The target is calmodulin.

Target sequence: MTTRNLTDEQIAEFREAFSLFDRDQDGNITSNELGVVMRSLGQSPTAAELQDMINEVDADGNGTIDFTEFLTMMARKMKDTDNEEEVREAFKVFDKDGNGYITVEELTHVLTSLGERLSQEEVADMIREADTDGDGVINYEEFSRVISSK

Starting minibinder sequence: SKEEKLKKLKKKLRKLKAALYWEIATFKAYILYLNFRIDSLRKWGEENGDWEEFYKLKIKVKQKMIISYAMFVYKANRLKKKIKKTKKKIKELQ

Computed backbone of the complex, before any changes:
Amino acid sequence: MTTRNLTDEQIAEFREAFSLFDRDQDGNITSNELGVVMRSLGQSPTAAELQDMINEVDADGNGTIDFTEFLTMMARKMKDTDNEEEVREAFKVFDKDGNGYITVEELTHVLTSLGERLSQEEVADMIREADTDGDGVINYEEFSRVISSK
Amino acid sequence: SKEEKLKKLKKKLRKLKAALYWEIATFKAYILYLNFRIDSLRKWGEENGDWEEFYKLKIKVKQKMIISYAMFVYKANRLKKKIKKTKKKIKELQ
Repeated sequence: MTTRNLTDEQIAEFREAFSLFDRDQDGNITSNELGVVMRSLGQSPTAAELQDMINEVDADGNGTIDFTEFLTMMARKMKDTDNEEEVREAFKVFDKDGNGYITVEELTHVLTSLGERLSQEEVADMIREADTDGDGVINYEEFSRVISSK
Repeated sequence: SKEEKLKKLKKKLRKLKAALYWEIATFKAYILYLNFRIDSLRKWGEENGDWEEFYKLKIKVKQKMIISYAMFVYKANRLKKKIKKTKKKIKELQ
């Protein structure tokens, strides 16, 4: 039922995301393909861990994730308030001093530590888009708004 | 006018690029947090000798990583498409 509230455009876009996991395009994400993604995210899961992650998605128990199961997970995530945790915890990574504000310097240093090599102009554009009052720093509300917009 | 339209498109492009960079940054920051979370859970499990609870919590955090990644790919791809379309419109006016 929840997946049936998605537009045809949203379904097509989720299929593109699914294809990033399903490199063989056989319609199923295997534990090996899931492992590749996990390793890119800094983890080294065992085969048992990968299987346990898959098992919670579908009771059919064939050991893979098909597009229908993937779409169900994504539709649930779109409705979920878990985005609040992501925004809050990401903000804490940027706000190293814990004072409730992100400075240009903090943003630049954290982006570099995350492996992003943005020009000064690109960083300035990020700040300009988030900084509604023009004071050169970004508070939590401004950060949350820029992430949640559109 | 042609000049007004071009100005609006360039402003839209700048906003879309900034939005994409914020999505990338937020996602990577959250993944960093989740990796730290797993390390903290491991230390807790070692101190308390409770490897069963550590394993269960670790699986849930790893599931969050995958779901967050999939959602990030979805959002980033939408932004990349809008950026490409906007760039094309700008080139057609020049």

Every structure and every effect on binding described here is computed, not measured.

## Trial 1: E23Q and N77R

Binder E23, on helix 1, only grazes target I147, and binder N77, on helix 2, has marginal contact with target E16. With E23Q and N77R, the binder is predicted to bind more tightly, and this becomes the working design. Q23 hydrogen bonds to the backbone of target I147, while R77 forms a salt bridge with target E16. Either contact could contribute, as could the more positive charge facing an acidic target.

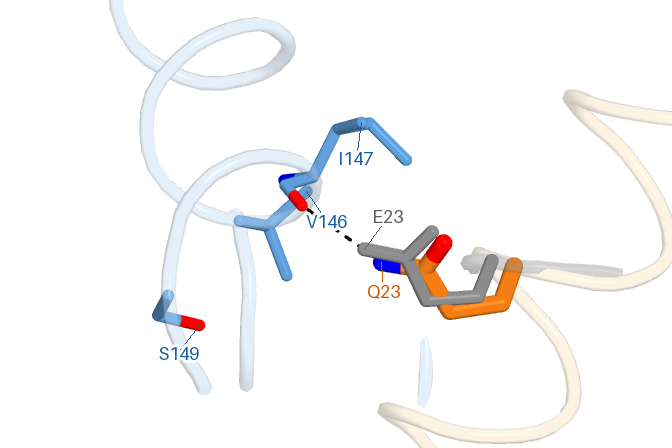
E23Q near target V146, I147 and S149, with the old side chain gray, the new one orange and target residues blue. Throughout, dashed lines are the polar contacts of just the one model drawn; some don't hold up in repeat predictions, and the text doesn't count them.

## Trial 2: Y21K and A70I

Y21K replaces a tyrosine that lies against target L118, E122 and M126 and hydrogen bonds to E122. A70I enlarges an alanine facing target F21, F70 and M74. Predicted affinity decreases sharply, and the pair is set aside. The variant cannot be placed reliably on the target, so no contacts explain the loss or assign it to either substitution.

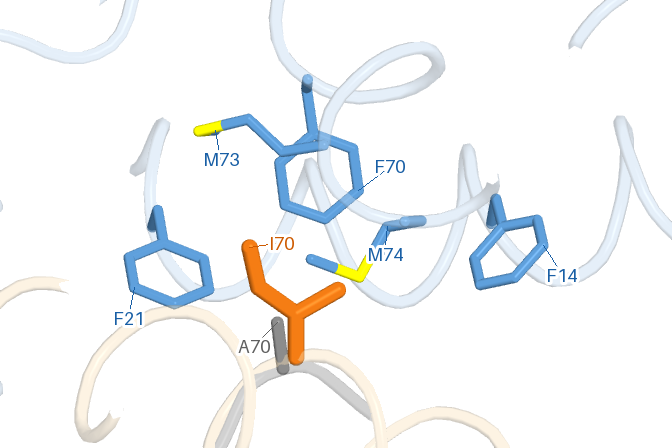
A70I, overlaid on the earlier design's pose, among target F14, F21, F70 and M74.

## Trial 3: K15F and A25V

Binder K15 rests against target E129, and binder A25 against target F94. Together, K15F and A25V are expected to reduce affinity greatly, leaving the working design unchanged. No dependable model of the complex emerges. A branched valine may crowd the spot beside target F94, but its effect cannot be separated from that of the phenylalanine.

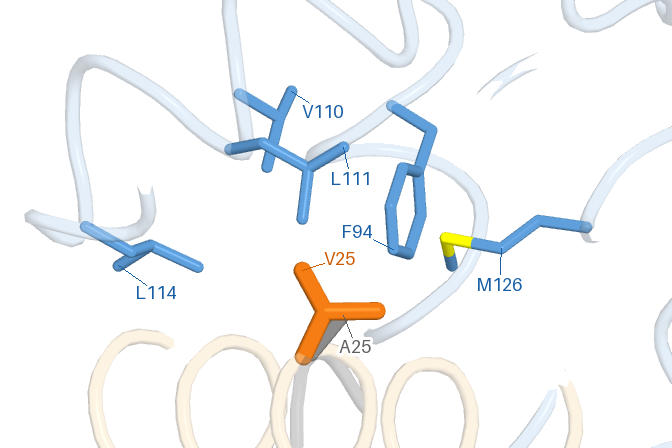
A25V beside target F94, L111, L114 and M126.

## Trial 4: R14Y and V73W

R14Y removes a positive charge close to target R128, and V73W replaces a small side chain touching target A17. The variant is predicted to bind far more weakly and is dropped. Its position on the target is too uncertain to read contacts from. One possibility is that tryptophan needs more room than the neighbouring target helix allows.

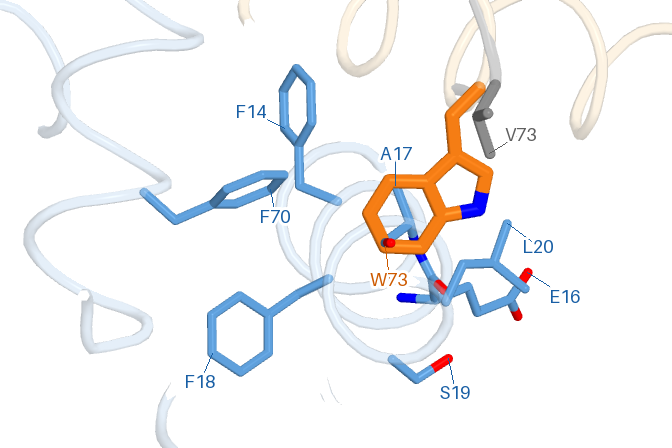
V73W, superimposed on the earlier design's pose, near target E16, A17 and L20.

## Trial 5: R14L, I59E, S68N and R78Y

Binder R14 sits near the like charge of target R128, and binder I59 contacts target E49, D52 and M53. Binder S68 hydrogen bonds to target E86, while binder R78 pairs with target E9 and touches E13. With R14L, I59E, S68N and R78Y, predicted affinity decreases steeply, so none is kept.

N68 preserves the hydrogen bond, but L14 only brushes target D125 and Y78 finds no lasting partner. E59 trades the isoleucine's packing for a negative charge near target E56. Adding an acid and removing two arginines probably suits this acidic surface poorly.

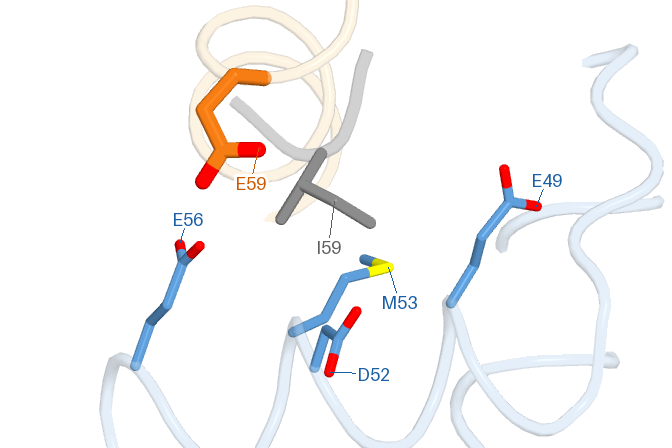
I59E among target E49, D52, M53 and E56.

## Trial 6: K62Y and K75N

Binder K62 lies along target M38, Q43 and M53 and forms a salt bridge with E49, whereas binder K75 scarcely reaches target I147. K62Y and K75N are expected to enhance affinity, and both enter the working design.

Y62 gives up the salt bridge but still touches the same target residues, adds P45 and hydrogen bonds to Q43. N75 meets target K150. Elsewhere, binder I38 gains contact with target Q43, and binder T26 loses target F143. The ring plausibly fills this partly nonpolar site better than lysine, though N75 may share the credit.

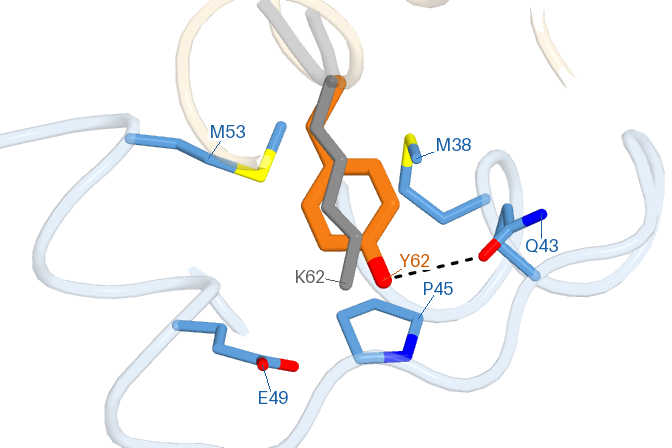
K62Y with target M38, Q43, P45, E49 and M53.

## Trial 7: A29F and R78H

A29F puts a ring where alanine nestles against target A90, V93 and F94. R78H replaces the arginine that pairs with target E9 and touches E13. The result is a large decrease in predicted affinity, and the working design stands. There is no trustworthy bound structure to inspect, but crowding at binder position 29 and loss of the arginine's charge are both plausible causes.

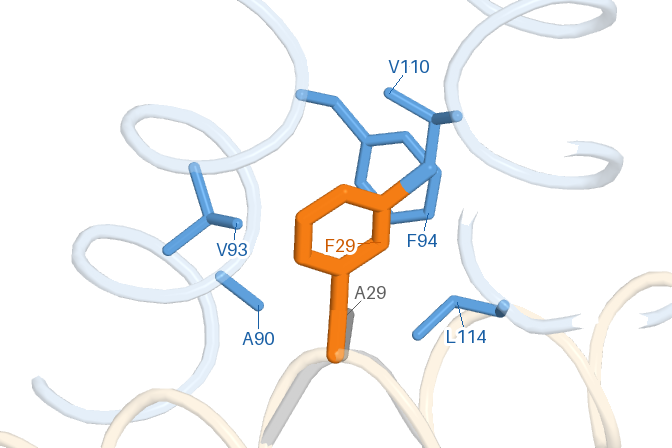
A29F facing target A90, V93 and F94.

## Trial 8: Q23R and R77A

Binder Q23 hydrogen bonds to the backbone of target I147, and binder R77 now forms salt bridges with target E13 and E16. Q23R and R77A leave predicted affinity about the same and are not adopted. R23 bonds to the backbone of target I147 and S149, while A77 has no steady contact. Binder T26 regains target F143, and binder K82 bonds to the backbone of target K150. These gains near the target's C-terminus may offset the lost salt bridges.

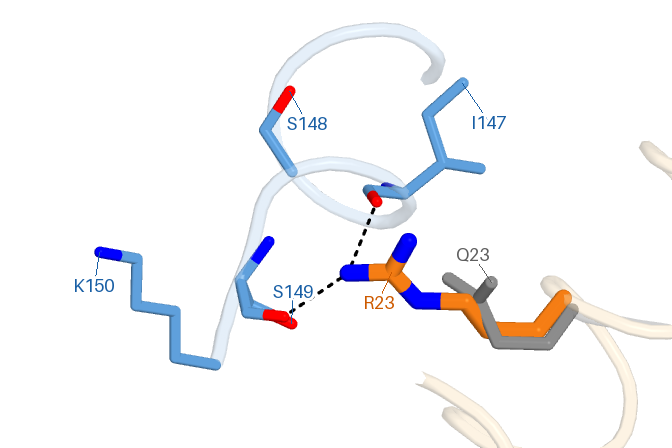
Q23R alongside target I147, S148, S149 and K150.

## Trial 9: K15F, Y21K, Q63L and A70I

K15F, Y21K and A70I return, accompanied by Q63L. Binder K15 barely reaches target E129, and binder Y21 contacts target L118, E122 and M126. Binder Q63 hydrogen bonds to target E56 and the backbone of M53, and binder A70 faces target F21, F70 and M74. The combination is predicted to bind more tightly and becomes the working design.

F15 settles against target V146 and S149. K21 and L63 retain their predecessors' packing partners without the hydrogen bonds, and I70 extends its reach to target F14. Binder R14 also gains a salt bridge with target E129, and binder T26 and I67 meet target F143 and M73, respectively, although binder W22 and V73 lose some contact.

Broader hydrophobic packing may explain the gain. However, three of these substitutions belong to variants that fare very poorly in trials 2 and 3. Their effects may depend on the substitutions around them, and the contacts do not explain the reversal.

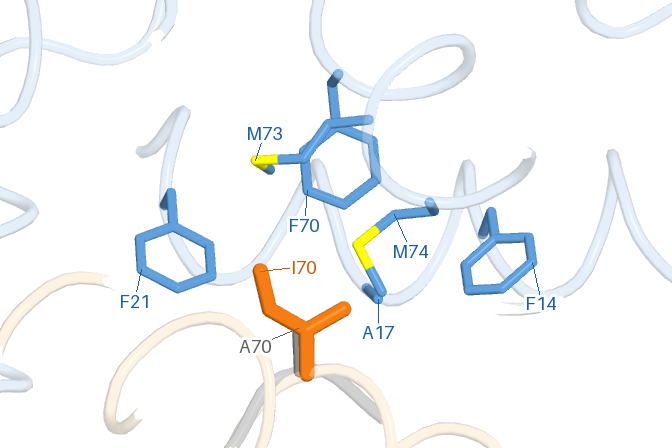
A70I surrounded by target F14, F21, F70, M73 and M74.

## Trial 10: A25D and L32V

Binder A25 touches target F94, and binder L32 touches target L114. A25D with L32V is expected to reduce affinity substantially, and neither is retained. D25 remains against target F94, V32 loses steady contact, and the salt bridge from binder R14 to target E129 disappears. Placing a carboxylate against a nonpolar surface is likely costly, and valine seems too short to replace leucine here.

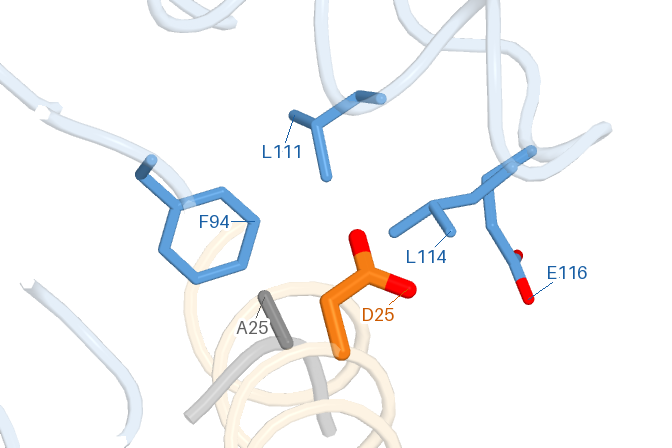
A25D near target F94, L111, L114 and E116.

## Trial 11: M65W and Y69I

M65W replaces a methionine lying against target M38 and Q43, and Y69I removes a ring that spans target F21, V37 and L41. Predicted affinity decreases markedly, so the working design keeps both original residues. W65 contacts target L41 and Q43, while I69 reaches only L41. Binder F27, I31 and N35 all lose their contacts with target L41, suggesting that the pair disturbs a patch shared by both binder helices.

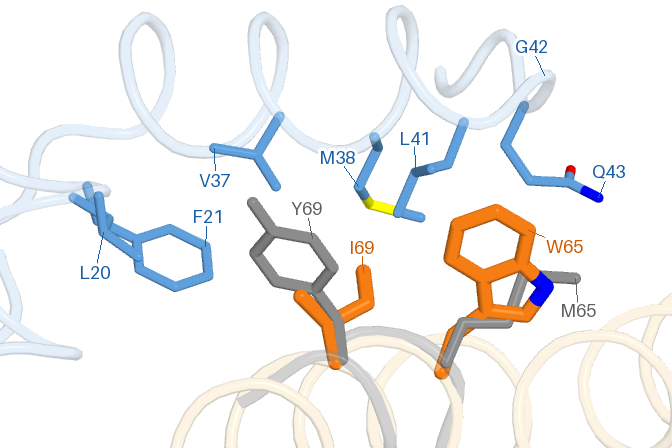
M65W and Y69I with target F21, V37, M38, L41 and Q43.

## Trial 12: I70A and M71F

I70A reverts the isoleucine touching target F14, F21, F70 and M74. M71F replaces its neighbour, which contacts target F14, M74, K77 and M78. Predicted affinity holds roughly steady, and the working design stays as it is. A70 loses target F14 and F71 loses target M74, while binder V73 regains target A17. This hydrophobic patch appears to accept more than one packing arrangement.

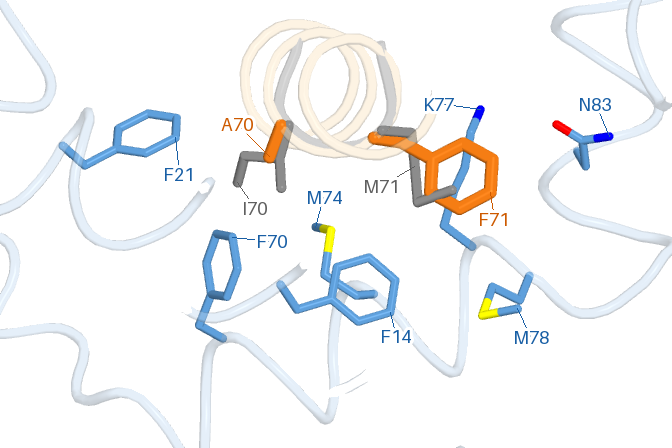
M71F and I70A beside target F14, F21, F70, M74, K77 and M78.

## Trial 13: Y62M and K82Q

Binder Y62 sits among target M38, Q43, P45, E49 and M53, and binder K82 hydrogen bonds to the backbone of target K150. With Y62M and K82Q, the variant is predicted to bind about as tightly as before, and it is not carried forward. M62 keeps the tyrosine's packing partners without its hydrogen bond to target Q43, and Q82 makes no lasting contact. Filling the space at binder position 62 may therefore matter more than supplying a hydroxyl group.

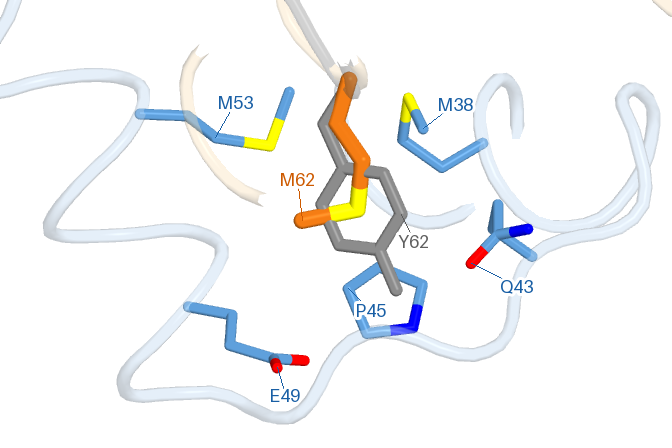
Y62M among target M38, Q43, P45, E49 and M53.

## Trial 14: R14K, A29S, N35Y and L63M

Binder R14 pairs with target E129, and binder A29 faces target A90, V93 and F94. Binder N35 hydrogen bonds to target Q43 and the backbone of L41, while binder L63 touches target M53 and E56. R14K, A29S, N35Y and L63M together are expected to reduce affinity and are discarded.

S29 and M63 keep the same partners, but K14 and Y35 only skim target E129 and Q43, respectively. Binder K60 gains a salt bridge with target E56 as binder R37 loses one with target E85. The missing polar contacts at binder positions 14 and 35 are a likely cause, though neither is isolated.

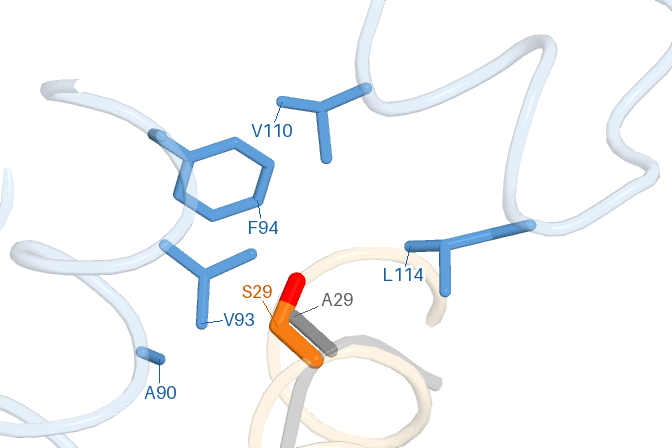
A29S next to target A90, V93 and F94.

## Trial 15: A19P, Q23H, A29Q and M71F

Binder A19 grazes target V146, and binder Q23 bonds to the backbone of target I147. Binder A29 contacts target A90, V93 and F94, and binder M71 contacts target F14, M74, K77 and M78. The variant carrying A19P, Q23H, A29Q and M71F is predicted to bind more weakly and is not kept.

P19 meets target V146 and H23 preserves the backbone bond, but Q29 retains only target V93, and F71 only target K77 and M78. The thinner hydrophobic packing may be responsible. Proline, which lacks a backbone NH, could also strain helix 1.

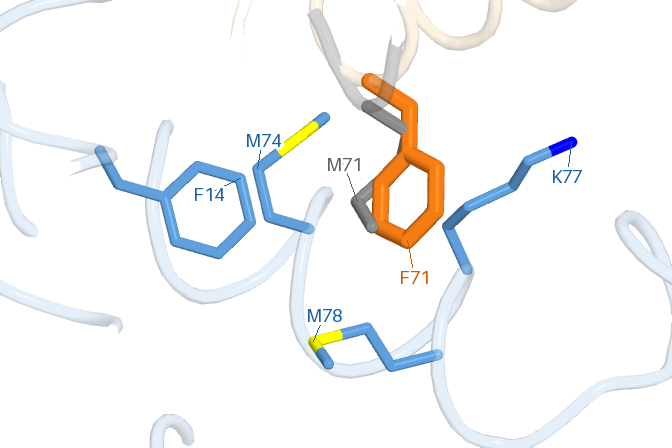
M71F near target F14, M74, K77 and M78.

## Trial 16: Y33E, N35Y, K58R and N75I

Binder Y33 leans on target E89, and binder N35 hydrogen bonds to target L41 and Q43. Binder K58 pairs with target E49, and binder N75 touches target K150. After Y33E, N35Y, K58R and N75I, predicted affinity decreases greatly, and the working design is unchanged.

R58 maintains the salt bridge, but E33 sets a negative charge beside target E89, Y35 loses the hydrogen bonds, and I75 has no stable partner. Binder W22 also changes neighbours and loses its bond to the backbone of target M126. Repulsion and lost hydrogen bonds probably both contribute.

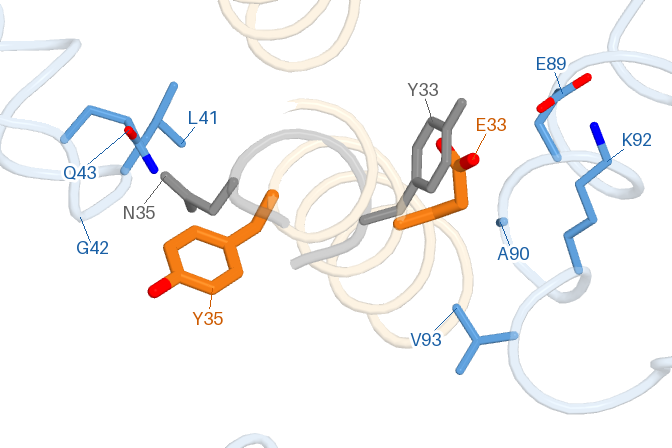
Y33E and N35Y with target L41, Q43, E89 and V93.

## Trial 17: Y30W, L32Y, Y74W and N75F

Binder Y30 lies along target E85, E86 and E89, hydrogen bonding to E85, and binder L32 touches target L114. Binder Y74 covers target Q10, E13, F14 and M78, and binder N75 meets target K150. With Y30W, L32Y, Y74W and N75F, the binder is predicted to bind much more weakly, and the set is rejected.

W30 loses target E85, while Y32 stays on target L114. W74 loses target Q10 but hydrogen bonds to E13, and F75 shifts to target S149. Binder S68 and K81 lose their polar links to target E86 and E13, although binder R78 gains one to E13. The added bulk may unsettle the fit, but no single cause stands out.

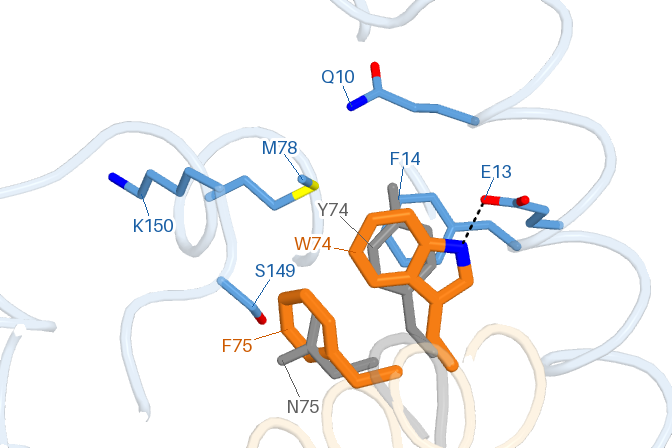
Y74W and N75F near target Q10, E13, F14, M78, S149 and K150.

## What calmodulin wants from a binder

The best design is the one from trial 9, which is predicted to bind far more tightly than the start. It carries K15F, Y21K, E23Q, K62Y, Q63L, A70I, K75N and N77R.

Final sequence: SKEEKLKKLKKKLRFLKAALKWQIATFKAYILYLNFRIDSLRKWGEENGDWEEFYKLKIKVYLKMIISYIMFVYNARRLKKKIKKTKKKIKELQ

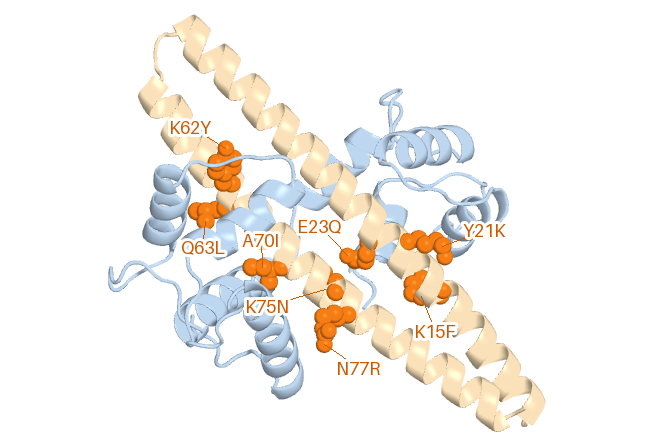
The final complex, with the target pale blue, the binder pale orange and side chains that differ from the start as orange spheres.

The predictions favor two helices with closely fitted hydrophobic faces, although every trial combines substitutions, so preferences at single positions are inferences. On helix 1, binder W22 supplies a large aromatic anchor among target L107, M126, F143 and V146. Alanine is favored at binder positions 25 and 29, beside target F94, and leucine at 32, against target L114. Every variant altering one of those three has lower predicted affinity.

On helix 2, binder position 62 accommodates tyrosine or methionine against target M38, P45 and M53. Binder M65, I66 and Y69 cover the patch around target V37, M38 and L41. Binder positions 70 and 71 suit nonpolar side chains, with some latitude in size.

Around this core, the predictions favor hydrogen bond donors at binder positions 23, 30 and 35, and positive charges at 14, 58, 77 and 78 facing the target's glutamates. They argue against acids at binder positions 25, 33 and 59, tyrosine in place of N35, and tryptophan at 65 or 73. A substitution seen only in a poorly performing combination can still be worth retrying with different partners.